# Designing a minibinder for a glyoxalase-related protein

The target is a glyoxalase-related protein domain-containing protein from Paracoccaceae.

Target sequence: MTVKTVKEAKAQAKRLADAMARAGNPVALSKAYELNAQAAGYADWNTMAAALKRPEAQGLALGDTVRGRYLGHPVTGRIHALRRKGAAHIDIEIALDEPVDVVESKAFSSLRRRVRATIGADGRSIGRRSDGVAHLELD

Starting binder, 66 residues: QSSRPLTRKEKAMAMALFRFAVEVIGGLNPRVLERTFRRMLRNLGITNAAQLERFLDAGWRALRRQ

Backbone model:
């Protein structure tokens, strides 16, 4: 379950700490916060907490189904990897439901099952085509 | 070198951590879960590849029993 607030994230981490203690492997609460952040795709707890205070990035989590356009082609898939970089940018990798051919040559096929991009708060990649359209645009 | 069997405490930890990863991710995508679980284990100091695989086995077995 994707949490929306720091308070919810702390409660979630406390449940982990309690479960680990019941399993005979107690950890400090600060470690449980760091484990929670790593499970949610952040580098550390401070980064997660800062991002949760900003509303624009709260809708994406590992394993989420996403839809959008990639190089003009409609795509759907699941977030395979996500690393939040401060409040404004997300490094994202999407495992596509169906491959897309990003570069085509008669000698070589370049079907991609995964799309990687850095996206801003608007869900659009910083990488763009020569016409100014973002390489990846999430709906 | 070669991985030893997990202790009871280690199996219980694997179950707790794997269930937590499922909760946070909100799904059972194997690649996402396994990547996430490995990151958590490495943060706990478990870096031996064979041992990581035993932890993964324990996590998946715990879910299948449910």

Nothing here is measured: every structure and every effect on binding is a model's prediction.

## Step 1

Is the target predicted to be held more firmly with methionine in place of the binder's Ala16, alanine in place of Val32 and isoleucine in place of Arg35?

Result: No, far less firmly, so the starting design stays. No reliable complex emerges. Of these residues, only Ala16 has steady contact beforehand, against the target's Ala19. Methionine may crowd that spot, though the substitutions cannot be judged separately.

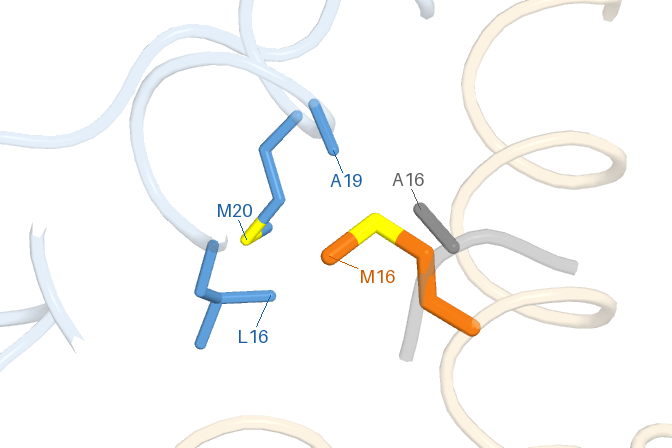
Methionine in place of Ala16, overlaid near the target's Leu16, Ala19 and Met20, with the old side chain gray, the new orange and target residues blue. Only one of the repeated predictions is pictured each time, with dashes for its possible hydrogen bonds; the text counts only contacts that most of the models share.

## Step 2

Does arginine in place of each of the binder's Phe20, Gly27 and Leu44 weaken the predicted interaction?

Result: Yes, severely, and the variant is dropped. The model cannot place it convincingly. Phe20 normally rests against the target's Gln12, Leu16, Asn36 and Ala39, and Leu44 against its Lys31 and Leu35, while Gly27 makes no steady contact. Putting charges onto partly greasy surfaces is probably costly.

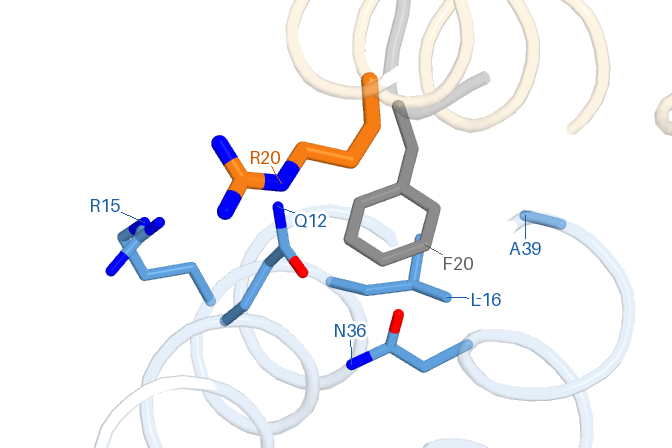
Arginine in place of Phe20, overlaid near the target's Gln12, Leu16 and Asn36.

## Step 3

Is predicted complex formation favoured or disfavoured by histidine in place of the binder's Phe20?

Result: Favoured, and this becomes the best design so far. Histidine keeps the packing on the target's Gln12 and Leu16, gives up Ala39 and hydrogen-bonds to Asn36. A smaller, polar ring seems to suit a site mixing amides with hydrocarbon. The binder's Val24 also gains contact with the target's Gln12 and a backbone hydrogen bond to its Met1.

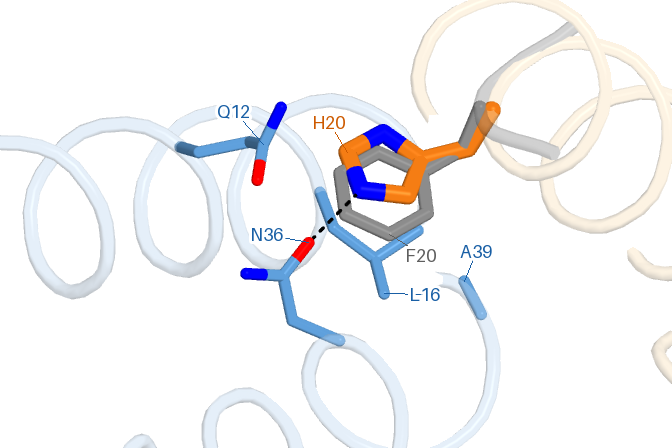
Histidine in place of Phe20, beside the target's Gln12, Leu16, Asn36 and Ala39.

## Step 4

Would you expect leucine in place of both Lys9 and Met13 to help this binder engage the target?

Result: No, it should greatly hinder engagement, and neither is kept. Beforehand, Lys9 makes a backbone hydrogen bond with the target's Asn25, and Met13 lies against its Met20 and Asn25. The variant finds no dependable position, and either substitution could be responsible.

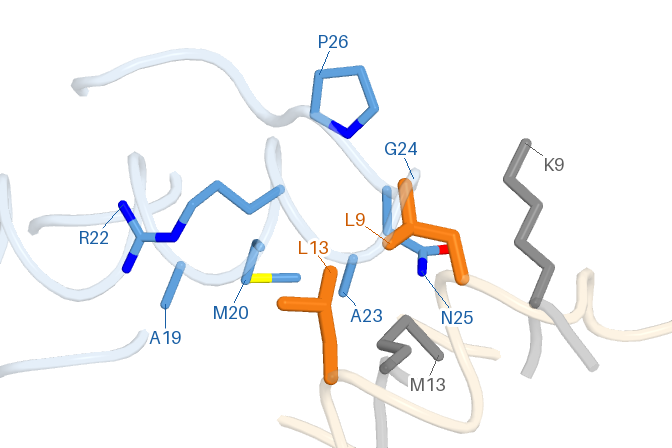
Leucine in place of Lys9 and Met13, overlaid near the target's Met20, Gly24 and Asn25.

## Step 5

Do alanine in place of the binder's Leu17, leucine in place of Gly26 and phenylalanine in place of Met40 undermine predicted binding?

Result: Yes, badly, and all are discarded. Leu17 ordinarily covers the target's Met20, Gly26 grazes its Met1, and Met40 meets its Leu35 and Ala39. Removing bulk at one site and adding it at others may spoil the fit, but no trustworthy complex remains to inspect.

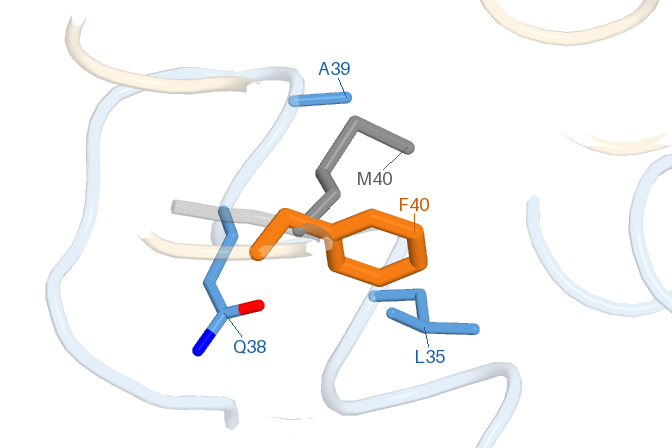
Phenylalanine in place of Met40, overlaid near the target's Leu35, Gln38 and Ala39.

## Step 6

Good or bad for predicted binding: glutamate in place of the binder's Arg31?

Result: Neither, so arginine stays. Neither side chain, in the binder's second helix, steadily touches the target, which probably explains why reversing the charge matters little.

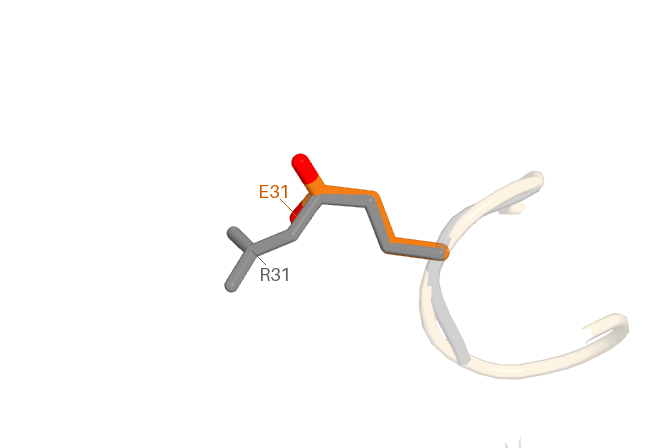
Glutamate in place of Arg31, with no target residue close enough to draw.

## Step 7

Does valine in place of the binder's Ala12 give a firmer predicted hold than the best design so far?

Result: No, a much looser one, so alanine stays. Valine still meets the target's Ala23, while the binder's Arg39 loses touch with the target's Gln38. These contacts hardly explain so large a drop. Perhaps a branched side chain fits poorly where the first helix approaches the target.

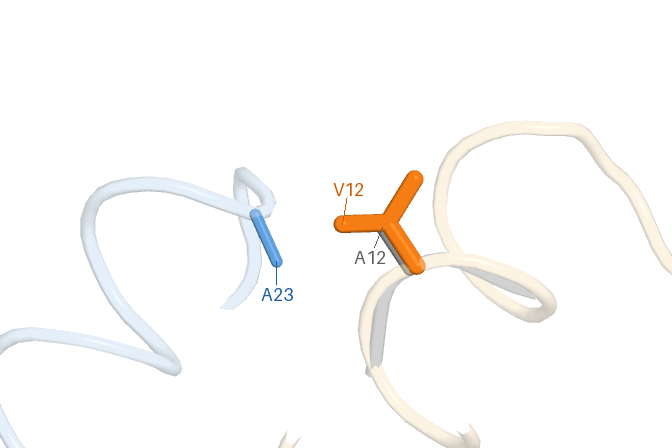
Valine in place of Ala12, beside the target's Ala23.

## Step 8

Do arginine in place of the binder's Lys9 and leucine in place of Ala21 weaken the modelled interaction?

Result: No, it tightens, making this the best design so far. Arginine keeps the backbone hydrogen bond with the target's Asn25 and adds a bond to the backbone of its Gly24. Leucine sits against the target's Ala39, which alanine only brushed. Elsewhere, the binder's Leu17 gains the target's Leu16, and its Leu44 loses the target's Lys31. Both longer side chains plausibly help, but neither is tested alone.

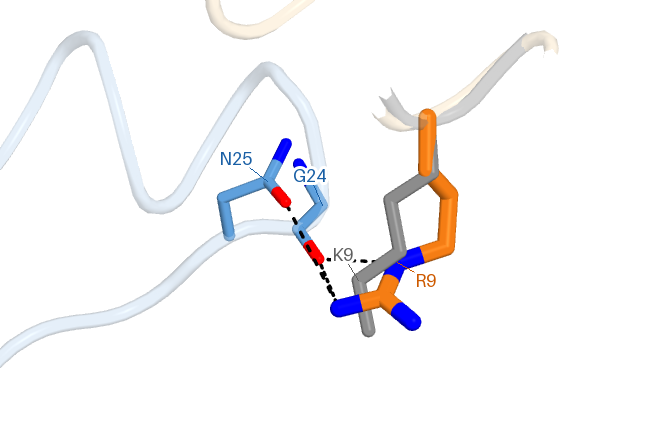
Arginine in place of Lys9, beside the target's Gly24 and Asn25.

## Step 9

Is computed complex formation favoured or disfavoured by leucine in place of the binder's Met13 and histidine in place of Arg39?

Result: Neither, and the pair is not adopted. Leucine preserves methionine's contacts with the target's Met20 and Asn25, while histidine only skims the target's Gln38, where arginine packed. Leucine thus looks tolerable at 13, pointing tentatively to the loss of Lys9 as the trouble in step 4.

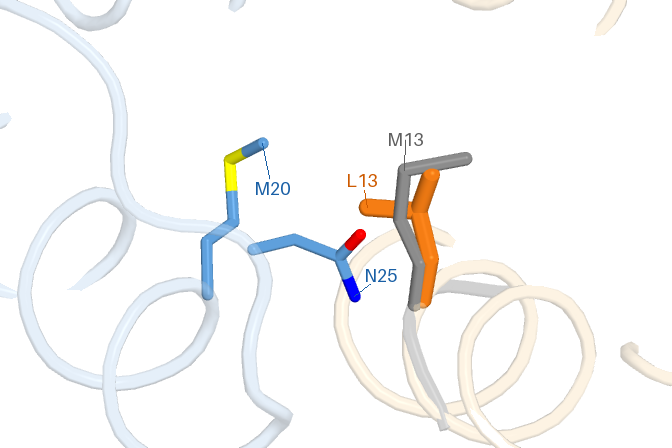
Leucine in place of Met13, beside the target's Met20 and Asn25.

## Step 10

Would you expect alanine in place of Gly26 to help this binder engage the target?

Result: No, it should hinder engagement severely, so glycine stays. No credible complex forms, although Gly26 only grazes the target's Met1. This loop may need a backbone shape or close clearance that only glycine allows, which would also fit step 5.

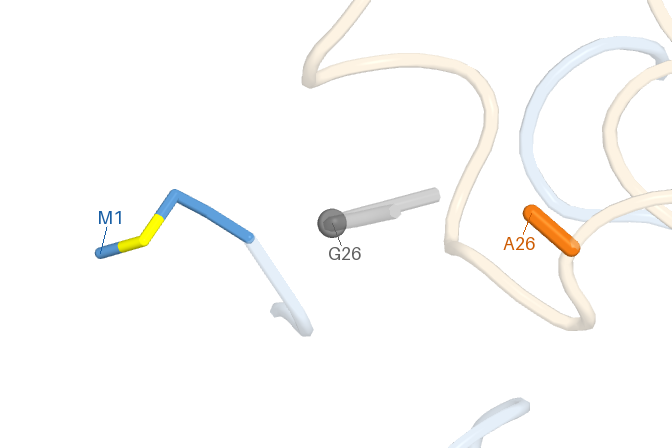
Alanine in place of Gly26, overlaid near the target's Met1.

## Step 11

With Arg9 and Leu21 now present, does glutamate in place of the binder's Arg31 undermine predicted binding?

Result: No, it keeps pace, but is not carried forward. Position 31 again has no steady partner. The binder's Arg9 loses its hydrogen bond to the target's Gly24 without evident cost, suggesting that bond is dispensable.

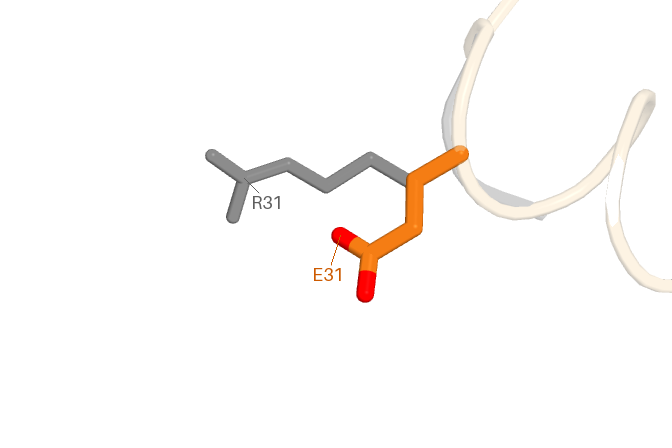
Glutamate in place of Arg31, with no target residue within drawing range.

## Step 12

Good or bad for predicted binding: arginine in place of the binder's His20, methionine in place of Leu21 and valine in place of Arg39?

Result: Very bad, and none is kept. The model settles on no arrangement. The original residues meet the target's Gln12, Leu16 and Asn36 (His20), Ala39 (Leu21) and Gln38 (Arg39). As in step 2, arginine may be too long and charged for position 20, though it is never tested alone.

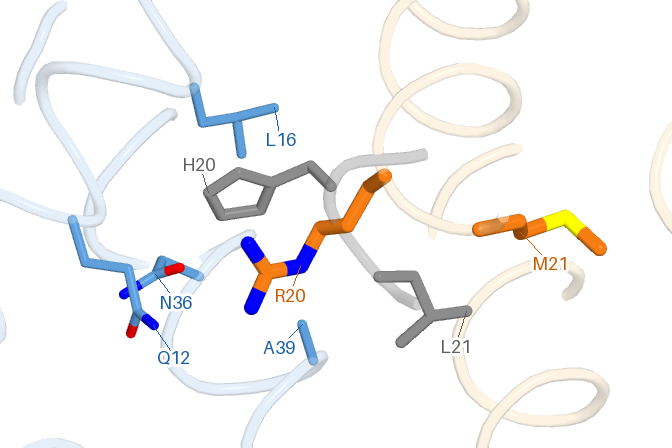
Arginine in place of His20 and methionine in place of Leu21, overlaid near the target's Gln12, Leu16, Asn36 and Ala39.

## Step 13

Is the predicted hold firmer with glutamine in place of the binder's Met13, serine in place of Leu17 and tyrosine in place of Val32?

Result: No, far weaker, and the variant is set aside. Its placement is unresolved. Met13 and Leu17 normally share the target's Met20, with Leu17 also covering its Leu16, so polar replacements probably serve this greasy patch poorly. Tyrosine might also crowd the target's Leu62, which Val32 touches in the best design so far.

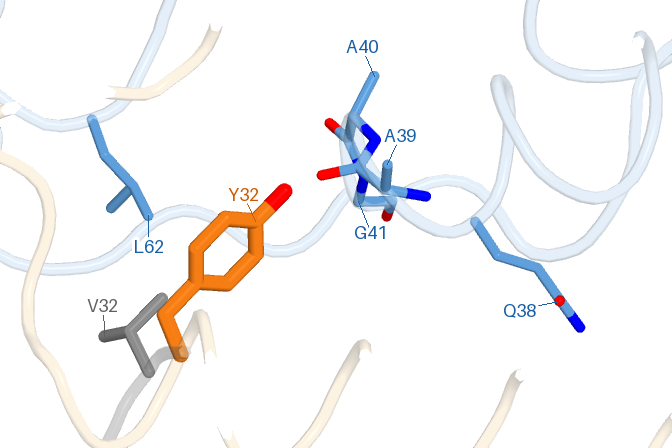
Tyrosine in place of Val32, overlaid near the target's Ala39, Gly41 and Leu62.

## Step 14

Do serine in place of the binder's Met13 and methionine in place of Leu21 weaken the predicted interaction?

Result: Yes, greatly, so both are dropped. Serine hydrogen-bonds to the target's Asn25 but no longer reaches its Met20, while methionine at 21 keeps the target's Ala39. The binder's Arg9 and Val24 lose backbone hydrogen bonds, and its Val32 loses the target's Leu62. The new polar contact seems poor compensation for lost packing.

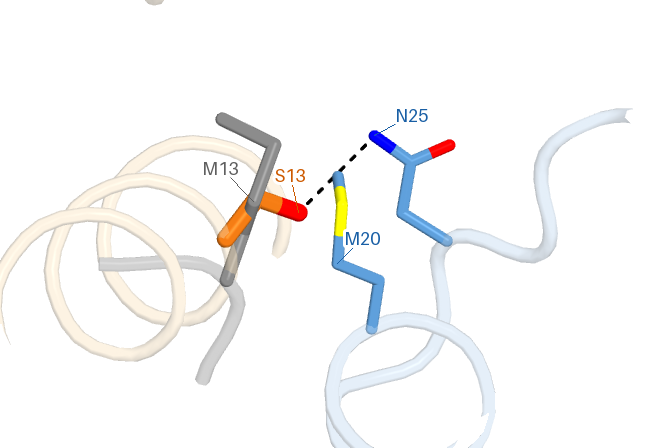
Serine in place of Met13, beside the target's Met20 and Asn25.

## Step 15

Is modelled complex formation favoured or disfavoured by isoleucine in place of the binder's Met13?

Result: Strongly disfavoured, so methionine stays. Isoleucine touches the target's Asn25 but misses its Met20, even as the binder's Leu44 picks that residue up. The binder's Arg9 also loses its bond to the target's Asn25. Since leucine keeps the Met20 contact, shape apparently matters: isoleucine branches right beside the backbone.

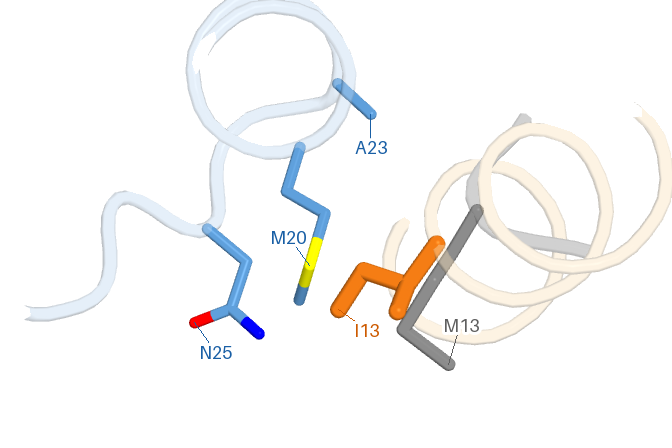
Isoleucine in place of Met13, beside the target's Met20, Ala23 and Asn25.

## Step 16

Would you expect arginine in place of Ile25, phenylalanine in place of Leu44 and glutamine in place of Leu52 to help this binder engage the target?

Result: Yes, they should help, and all are kept. Arginine trades packing on the target's Leu62 for a hydrogen bond to its Ala39 backbone. Phenylalanine spreads across the target's Met20, Val27, Lys31 and Leu35, where leucine met only Leu35, so the broad ring probably fills this hydrophobic surface better. Position 52 makes no steady contact either way. The binder's Arg39 gains a bond to the target's Ala43 backbone, while its Asn43 loses some contact with the target's Lys31 and Gln38. No substitution can be credited alone.

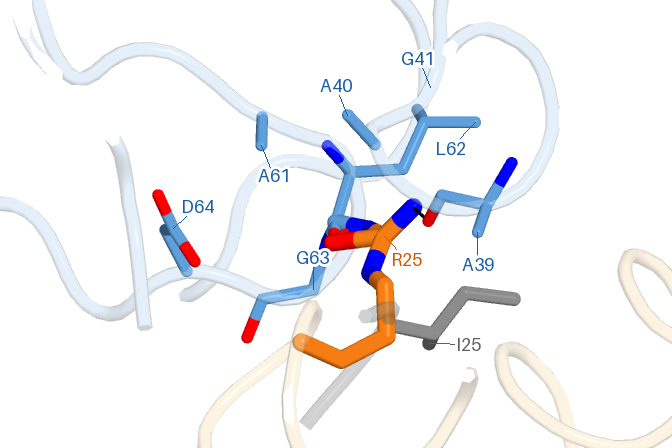
Arginine in place of Ile25, near the target's Ala39, Ala40 and Leu62.

## What this target wants

The best design overall combines steps 3, 8 and 16 and is predicted to bind far better than the start.

Final sequence: QSSRPLTRREKAMAMALFRHLVEVRGGLNPRVLERTFRRMLRNFGITNAAQQERFLDAGWRALRRQ

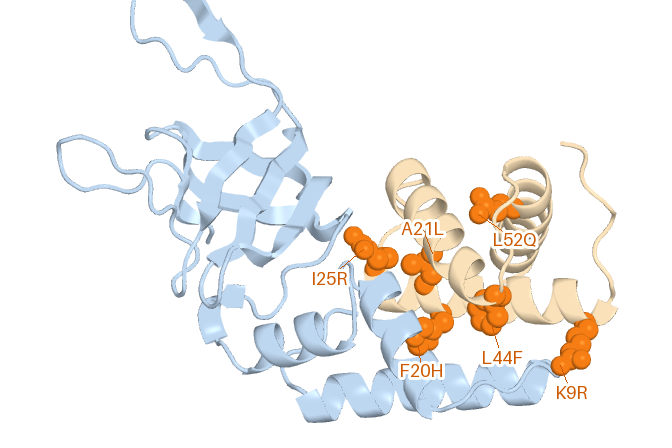
The final complex, with the target pale blue, the binder pale orange and substituted side chains as orange spheres.

The predictions favour hydrophobic cover for the target's Leu16, Met20, Leu35 and Ala39. The binder's first helix supplies Met13 (leucine seems tolerated), Leu17 and Leu21, and its second supplies Met40 and Phe44. Binder position 20 prefers histidine, which both packs and hydrogen-bonds to the target's Asn36. The binder's Arg9, Glu23, Val24, Arg25 and Arg39 add hydrogen bonds to the target's backbone, while the charge at its position 31 matters little.

The predictions argue against valine in place of the binder's Ala12, alanine in place of Gly26 and isoleucine in place of Met13. Less certainly, because they appear only in combinations, they disfavour arginine at binder position 20, polar side chains at 13 and small ones at 17.